# A minibinder against a bacterial DUF2203 family protein

The target was a DUF2203 family protein from Bacteria.

Target sequence: MAEYKTKRIFTYEEALEALPQVQKITTEAIQEISVLAAQIFALRDEDQKKRYEKQQAVIVNNWVQTLEQMGCEVKGLWLVDFDNGEGYYCWQYPESNLEYFHGYTEGFAGRSKLF

Starting binder sequence: EEEEIEEKMKERAEEVVEAIKEIFGDERVEDYTLYYDPASKFLYLTVYIDDDGSDDRSWIWAIITFEDGSPYIGLYSNDDIDEDDLEELIEKLR

Modelled complex:
Amino acid sequence: MAEYKTKRIFTYEEALEALPQVQKITTEAIQEISVLAAQIFALRDEDQKKRYEKQQAVIVNNWVQTLEQMGCEVKGLWLVDFDNGEGYYCWQYPESNLEYFHGYTEGFAGRSKLF
Amino acid sequence: EEEEIEEKMKERAEEVVEAIKEIFGDERVEDYTLYYDPASKFLYLTVYIDDDGSDDRSWIWAIITFEDGSPYIGLYSNDDIDEDDLEELIEKLR
């Protein structure tokens, strides 16, 4: 059964409307990862460490999947792009607003401020 | 101090990137990003792999922290990365 990525083109206003949910989903994933990481440090049992690490991987994969179902593209931890037809409005946790853009070929490192 | 610990984690992250390049090939490692979260004190590393032009990028993520004088590295990848290659990477970093 194929997982379908929702392809979406965002206006700036549409991306701004989506941003609070993107921020919430990302913060919750980071919190879950952090709780598990603290538990892993306390463990000596390698099998239990592997189970918690698999649980972290599930959390990361669910985060990616949820954002892609909203039409976003994920470029890494914790980077989210909104395709606008000419490039990407881009956001990185914990940025409070959507202030950056990069072209399709420039990547996240080449992003510049919109305003 | 804490800046020294962050710098040591960044040095460890660069070792991870070099190990990835050794296993997958320099030309296949497209870019990487680092992000230090001061709240969790985790350093997040993302390495993009593959140059086939697919929209679905291959990636390896690392979560790096510092505990009891030793760095801990959790490694994660999407389904596009061969599990045998990921295990080889883990062994190289241990």

Every structure and every verdict on binding came from a computed prediction of the interface, not from measurement.

## The sheet facing target F41 and W78

The first step made the substitution T65E on the binder's third strand, where threonine rested against target F41. Predicted affinity was essentially unchanged, so the starting design remained the incumbent, the best design so far. Glutamate still touched F41, while binder Y76 lost its hydrogen bond and packing with target Q56. The contact with F41 apparently did not require threonine.

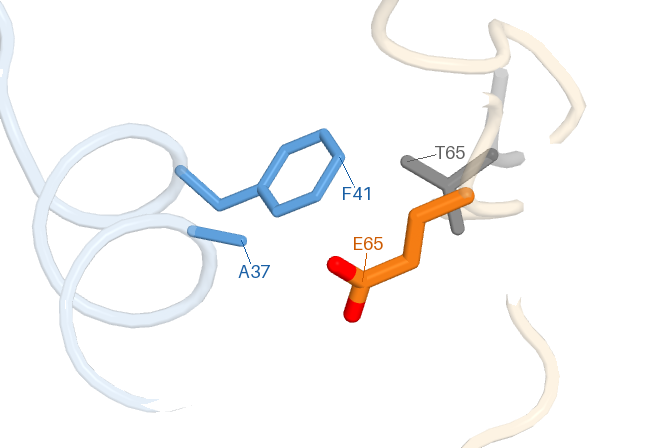
T65E beside target A37 and F41, with the old side chain in gray, the new one in orange and target residues in blue. Dashes in these pictures mark polar contacts in a single prediction; the text follows the consensus of the predictions, so the two can differ.

Y44Q replaced a second-strand tyrosine that lay against target L77 and W78. The variant ranked lower and was set aside. It could not be placed reliably on the target, so its contacts were unknown, but a flexible, polar amide was probably a poor substitute for a ring beside these hydrophobic residues.

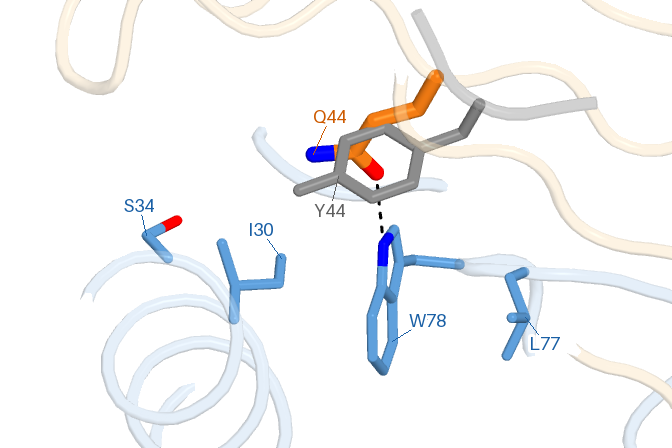
Y44Q with target I30, S34, L77 and W78.

On the fourth strand, Y72K changed a tyrosine that touched target I40 and F41 and hydrogen-bonded to target E53. The substitution was predicted to be tolerated, and the incumbent stayed. Lysine retained only the F41 contact, and binder Y76 drew away from target A57. The tyrosine's other interactions therefore seemed dispensable.

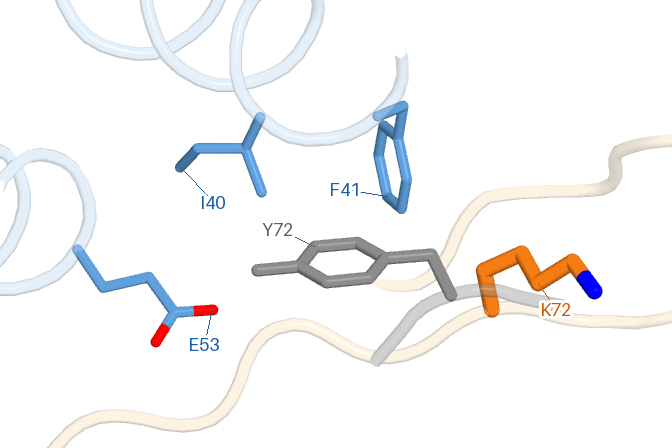
Y72K with target I40, F41 and E53.

E67D shortened an acidic third-strand side chain that also leaned on target F41. The ranking hardly moved, and the change was not kept. Aspartate still reached F41; elsewhere, binder Y76 gained contact with target V60, and binder Y72 lost its hydrogen bond to target E53. Either acid appeared adequate here.

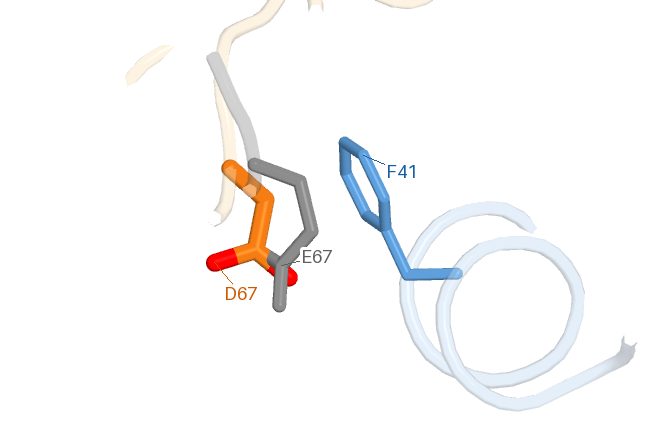
E67D next to target F41.

Y35Q altered the first strand, where tyrosine sat against the target loop residues W78, Y93 and P94. This design ranked about level with the incumbent and did not replace it. Glutamine touched Y93 and hydrogen-bonded to its backbone, while binder Y48 stopped packing against target K75. The new polar interaction may have offset the loss of the ring.

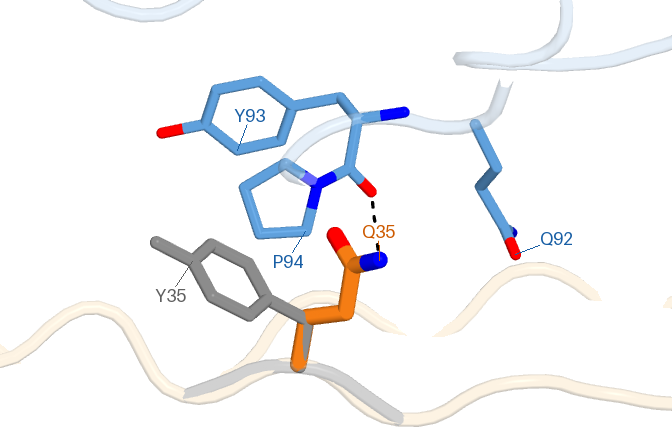
Y35Q with target Q92, Y93 and P94, the old binder superimposed on the new pose.

Y44K put lysine in place of the second-strand tyrosine beside target L77 and W78. Predicted affinity decreased, so tyrosine stayed. No dependable bound arrangement emerged. Together with the glutamine result, this suggested that the patch disfavored flexible side chains with polar ends, which are costly to remove from water.

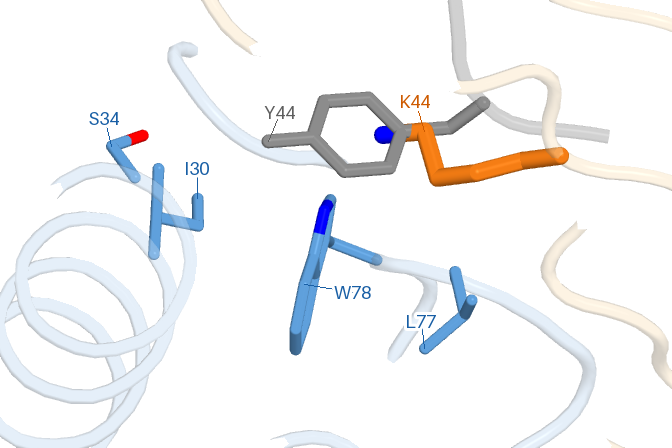
Y44K among target I30, S34, L77 and W78.

## The target's K75–L79 segment and nearby helices

The next step combined Y48W and T65A. Binder Y48, on the second strand, had packed against target K75 and hydrogen-bonded to the backbone of K75 and G76, while binder T65 had touched target F41. The pair ranked higher and became the incumbent.

Tryptophan kept the backbone bond to K75 and reached target L79 and F108, and alanine still met F41. The pose shifted, bringing binder F42, W61 and I63 against target F41, A57 and I33, respectively. The larger ring plausibly covered more hydrophobic surface, and the small alanine may have let the sheet settle, but the step did not separate their effects.

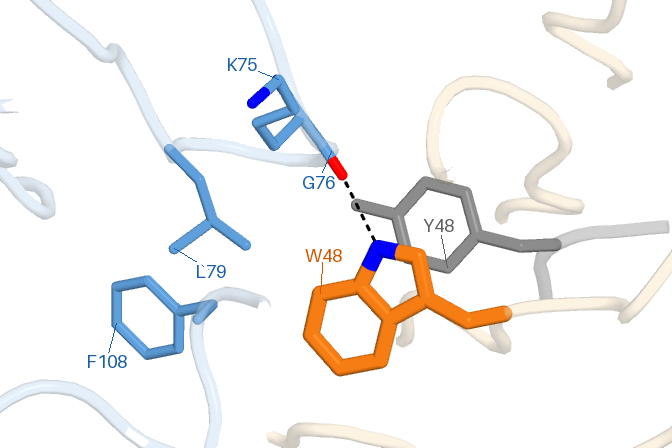
Y48W with target K75, G76, L79 and F108.

Y44H and W48Y were then made together. In the incumbent, binder Y44 touched target W78, and binder W48 lay against target L79 and F108 while bonding to the K75 backbone. The combination was predicted to be damaging and was dropped. Its placement was too uncertain to reveal contacts. Histidine's polarity fitted the earlier pattern at position 44, although giving up the tryptophan could also have been responsible.

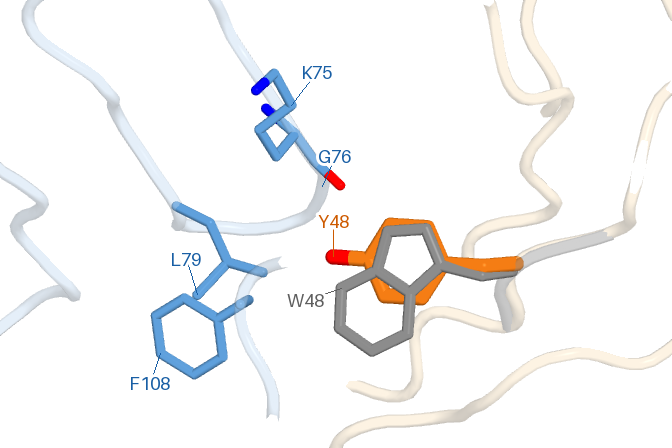
W48Y with target K75, G76, L79 and F108, the variant superimposed on the earlier design's pose.

Y76I changed a fourth-strand tyrosine that by then had no consistent contact with the target. It ranked lower, and tyrosine was retained. Isoleucine did reach target A57 and V60, but binder W59 lost contact with target G76, and binder W61 with target A57. Those losses may have outweighed the local gain, a reason to inspect the neighbors of any substituted residue.

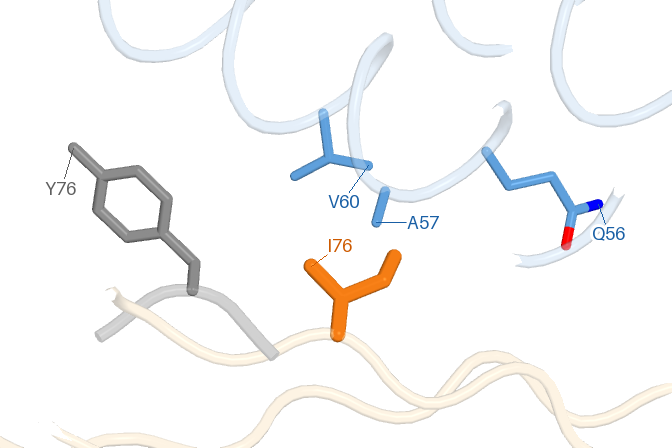
Y76I with target Q56, A57 and V60, the old binder overlaid on the new pose.

Y44F removed only the hydroxyl from the ring that rested on target W78. Predicted affinity increased, and F44 was carried forward. In a shifted pose, phenylalanine touched target I30, W78 and Y93. Binder D37 gained packing and a hydrogen bond with Y93, and binder W61 traded target A57 for W63; binder F42 and W59 lost contact with target F41 and G76, respectively. Across the variants at position 44, the simplest reading was that this site preferred an aromatic ring with no polar group to bury.

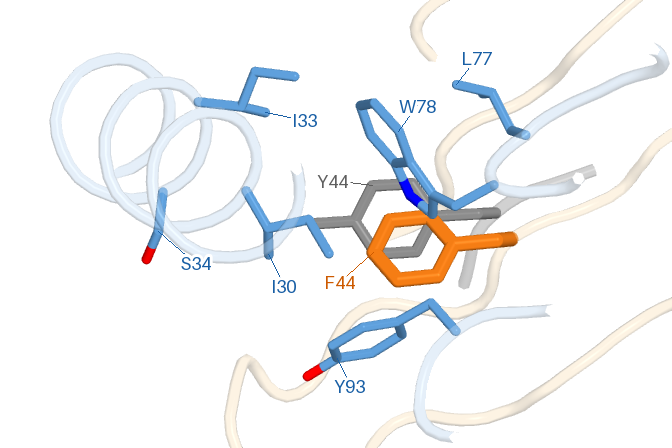
Y44F surrounded by target I30, I33, S34, L77, W78 and Y93.

## Around target Y93, Q56 and A109

D37F replaced the first-strand aspartate that lay against target Y93 and hydrogen-bonded to it. The design ranked far lower and was discarded. The prediction gave no trustworthy picture of the complex. Phenylalanine's side chain could not have supplied the same hydrogen bond, and its bulk may have crowded the site, even though the same residue had suited nearby position 44.

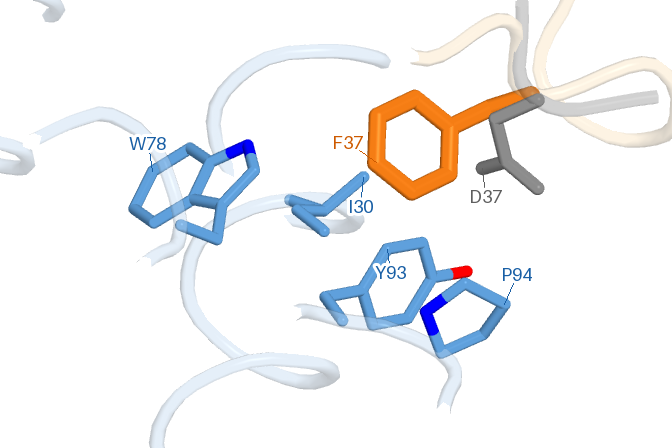
D37F with target I30, W78, Y93 and P94, the variant overlaid on the earlier design's pose.

G74N added a side chain on the fourth strand, where glycine had made no lasting target contact. The substitution was predicted to be advantageous and joined the incumbent. Asparagine formed a hydrogen bond with Q56 on a target helix. The likely benefit was that it reached a polar partner without displacing existing contacts.

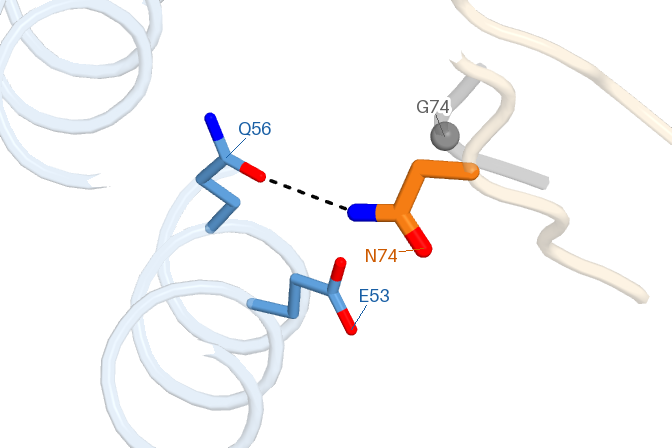
G74N with target E53 and Q56.

D37R came paired with A62F. Binder D37 had been packed against and bonded to target Y93, whereas binder A62, on the third strand, only grazed target L77. Predicted affinity decreased sharply, and neither substitution was kept. The binding mode was left unresolved. A long, positive arginine may have disrupted the fit at Y93, consistent with D37F, but the much larger residue at position 62 could also have disturbed the binder's own packing.

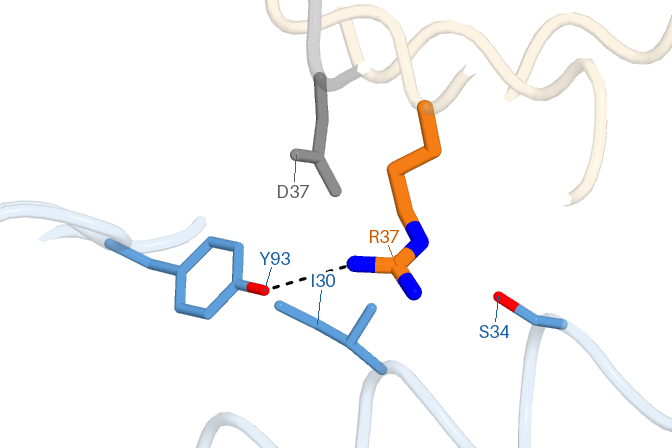
D37R with target I30, S34 and Y93.

D31K and F66M changed two marginal contacts: binder D31, on the first strand, brushed target A109, and binder F66, on the third, scarcely reached target F41. The pair was predicted to be tolerated, leaving the incumbent in place. Lysine packed against A109, as did binder W48, while methionine remained at the fringe of F41. Extra contact with a small alanine seemed to offer little net benefit.

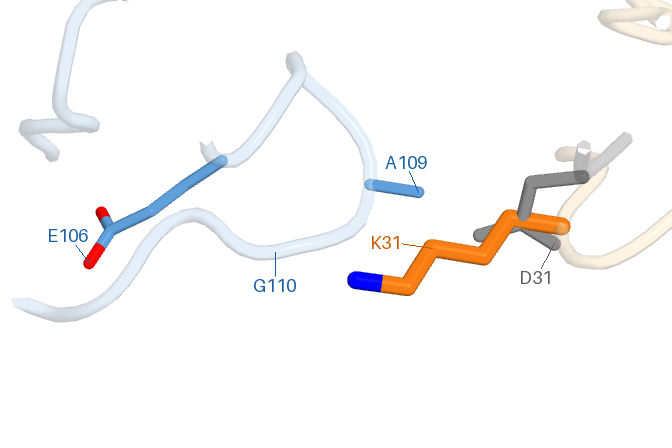
D31K near target E106, A109 and G110.

## Along the binder's third and fourth strands

W59Q and N78R altered third- and fourth-strand residues, neither of which held a stable target contact in the incumbent. This design ranked higher, and both substitutions were adopted. Glutamine hydrogen-bonded to the backbone of target K75 and arginine to target N61, while binder Y72 lost a hydrogen bond to target Q56. Each new side chain had found a polar partner, which probably helped, though neither could be credited alone.

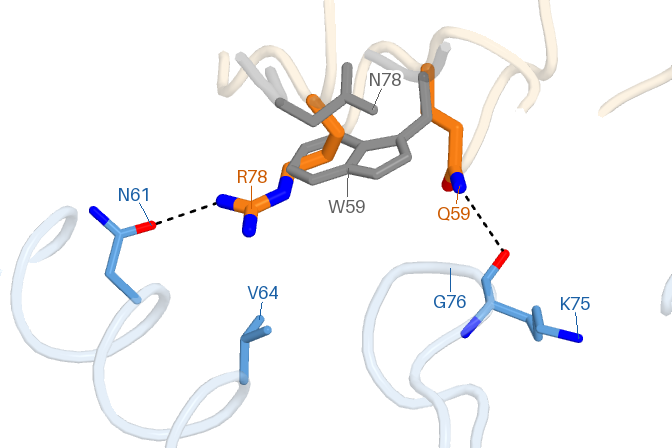
N78R and W59Q with target N61, V64, K75 and G76.

D37G and R78K together removed the aspartate side chain that met target Y93 and replaced the arginine bonded to target N61. They were predicted to be severely damaging, and the incumbent stood. Glycine made no persistent contact, and lysine bonded instead to the backbone of target V74. Binder Y72 switched its hydrogen bond from target E53 to Q56. Loss of D37 was the likelier cause, since every variant lacking it had fallen steeply, but a contribution from lysine could not be excluded.

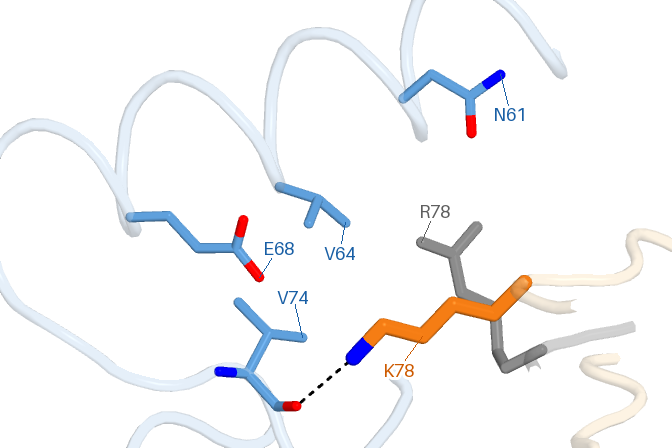
R78K with target N61, V64, E68 and V74.

Q59F exchanged the glutamine bonded to the backbone of target K75 for an aromatic ring. A large decrease in predicted affinity followed, so glutamine stayed. Phenylalanine lay against K75 without the hydrogen bond. Binder F44 lost a contact with target L77, and binder R78 exchanged its bond to target N61 for a salt bridge with target E68. Binder N74 and Y76 gained packing with target E53 and Q56, respectively. These additions apparently could not compensate, suggesting that a polar partner for the K75 backbone mattered more.

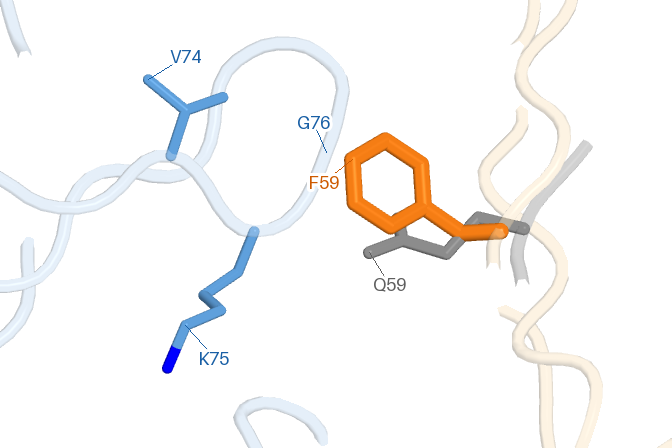
Q59F beside target V74, K75 and G76.

P71F replaced a fourth-strand proline that had no regular contact with the target. The variant ranked higher and became the incumbent. Phenylalanine did not engage the target either, so the contacts did not explain the gain. An effect on the binder's own fold was possible, since proline lacks the backbone NH used in strand pairing.

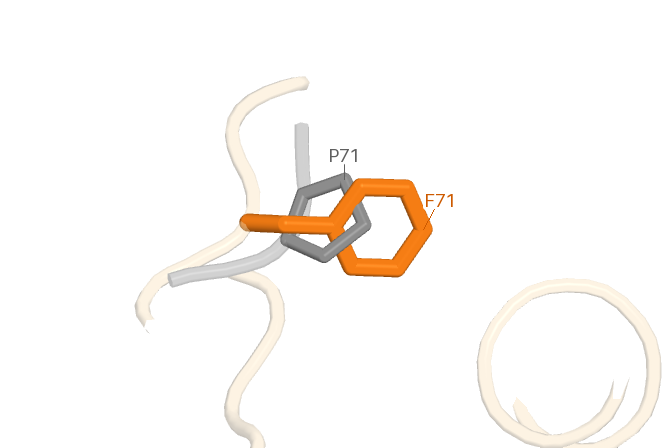
P71F on the binder, with no target residue near enough to be drawn.

## What this target wants from a binder

The best design overall carried Y44F, Y48W, W59Q, T65A, P71F, G74N and N78R. It ranked far higher than the start, and its interface was predicted with confidence.

Final binder sequence: EEEEIEEKMKERAEEVVEAIKEIFGDERVEDYTLYYDPASKFLFLTVWIDDDGSDDRSQIWAIIAFEDGSFYINLYSRDDIDEDDLEELIEKLR

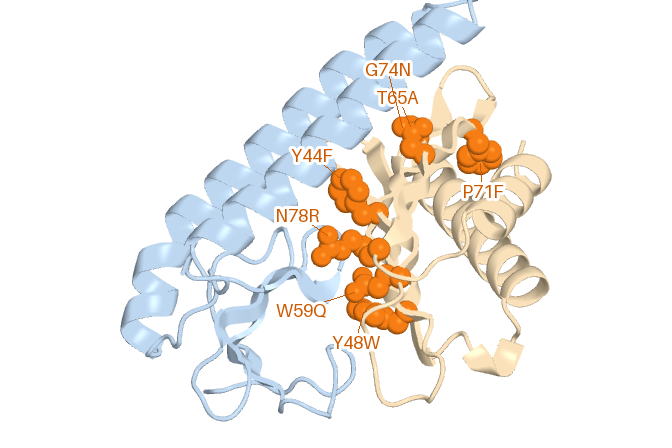
The whole final complex, with the target in pale blue, the binder in pale orange and side chains that differ from the start as orange spheres.

The predictions favored a sheet with a hydrophobic center. Binder position 44 did best with a nonpolar ring, phenylalanine, against target I30, L77, W78 and Y93. Tryptophan at 48, favored in combination with alanine at 65, covered target L79 and F108. Binder F42, W61 and I63 completed this surface, although their importance was never tested by substitution.

Around that center, the predictions favored well-placed polar groups: aspartate at binder position 37 for target Y93, glutamine at 59 for the target K75 backbone, and asparagine at 74 for target Q56. Binder T46 and W48 also bonded to the target backbone, at L77 and K75. The case for binder R78 was weaker, because it was never changed alone and its bond to target N61 was not among the final contacts. Binder positions 35, 65, 67 and 72 tolerated the changes tried, while 71 preferred phenylalanine to proline without any consistent target contact.

The predictions argued against polar or charged residues at binder position 44, replacing D37, phenylalanine at 59 and isoleucine at 76. In particular, they disfavored giving up the hydrogen bonds at 37 and 59 in exchange for hydrophobic bulk.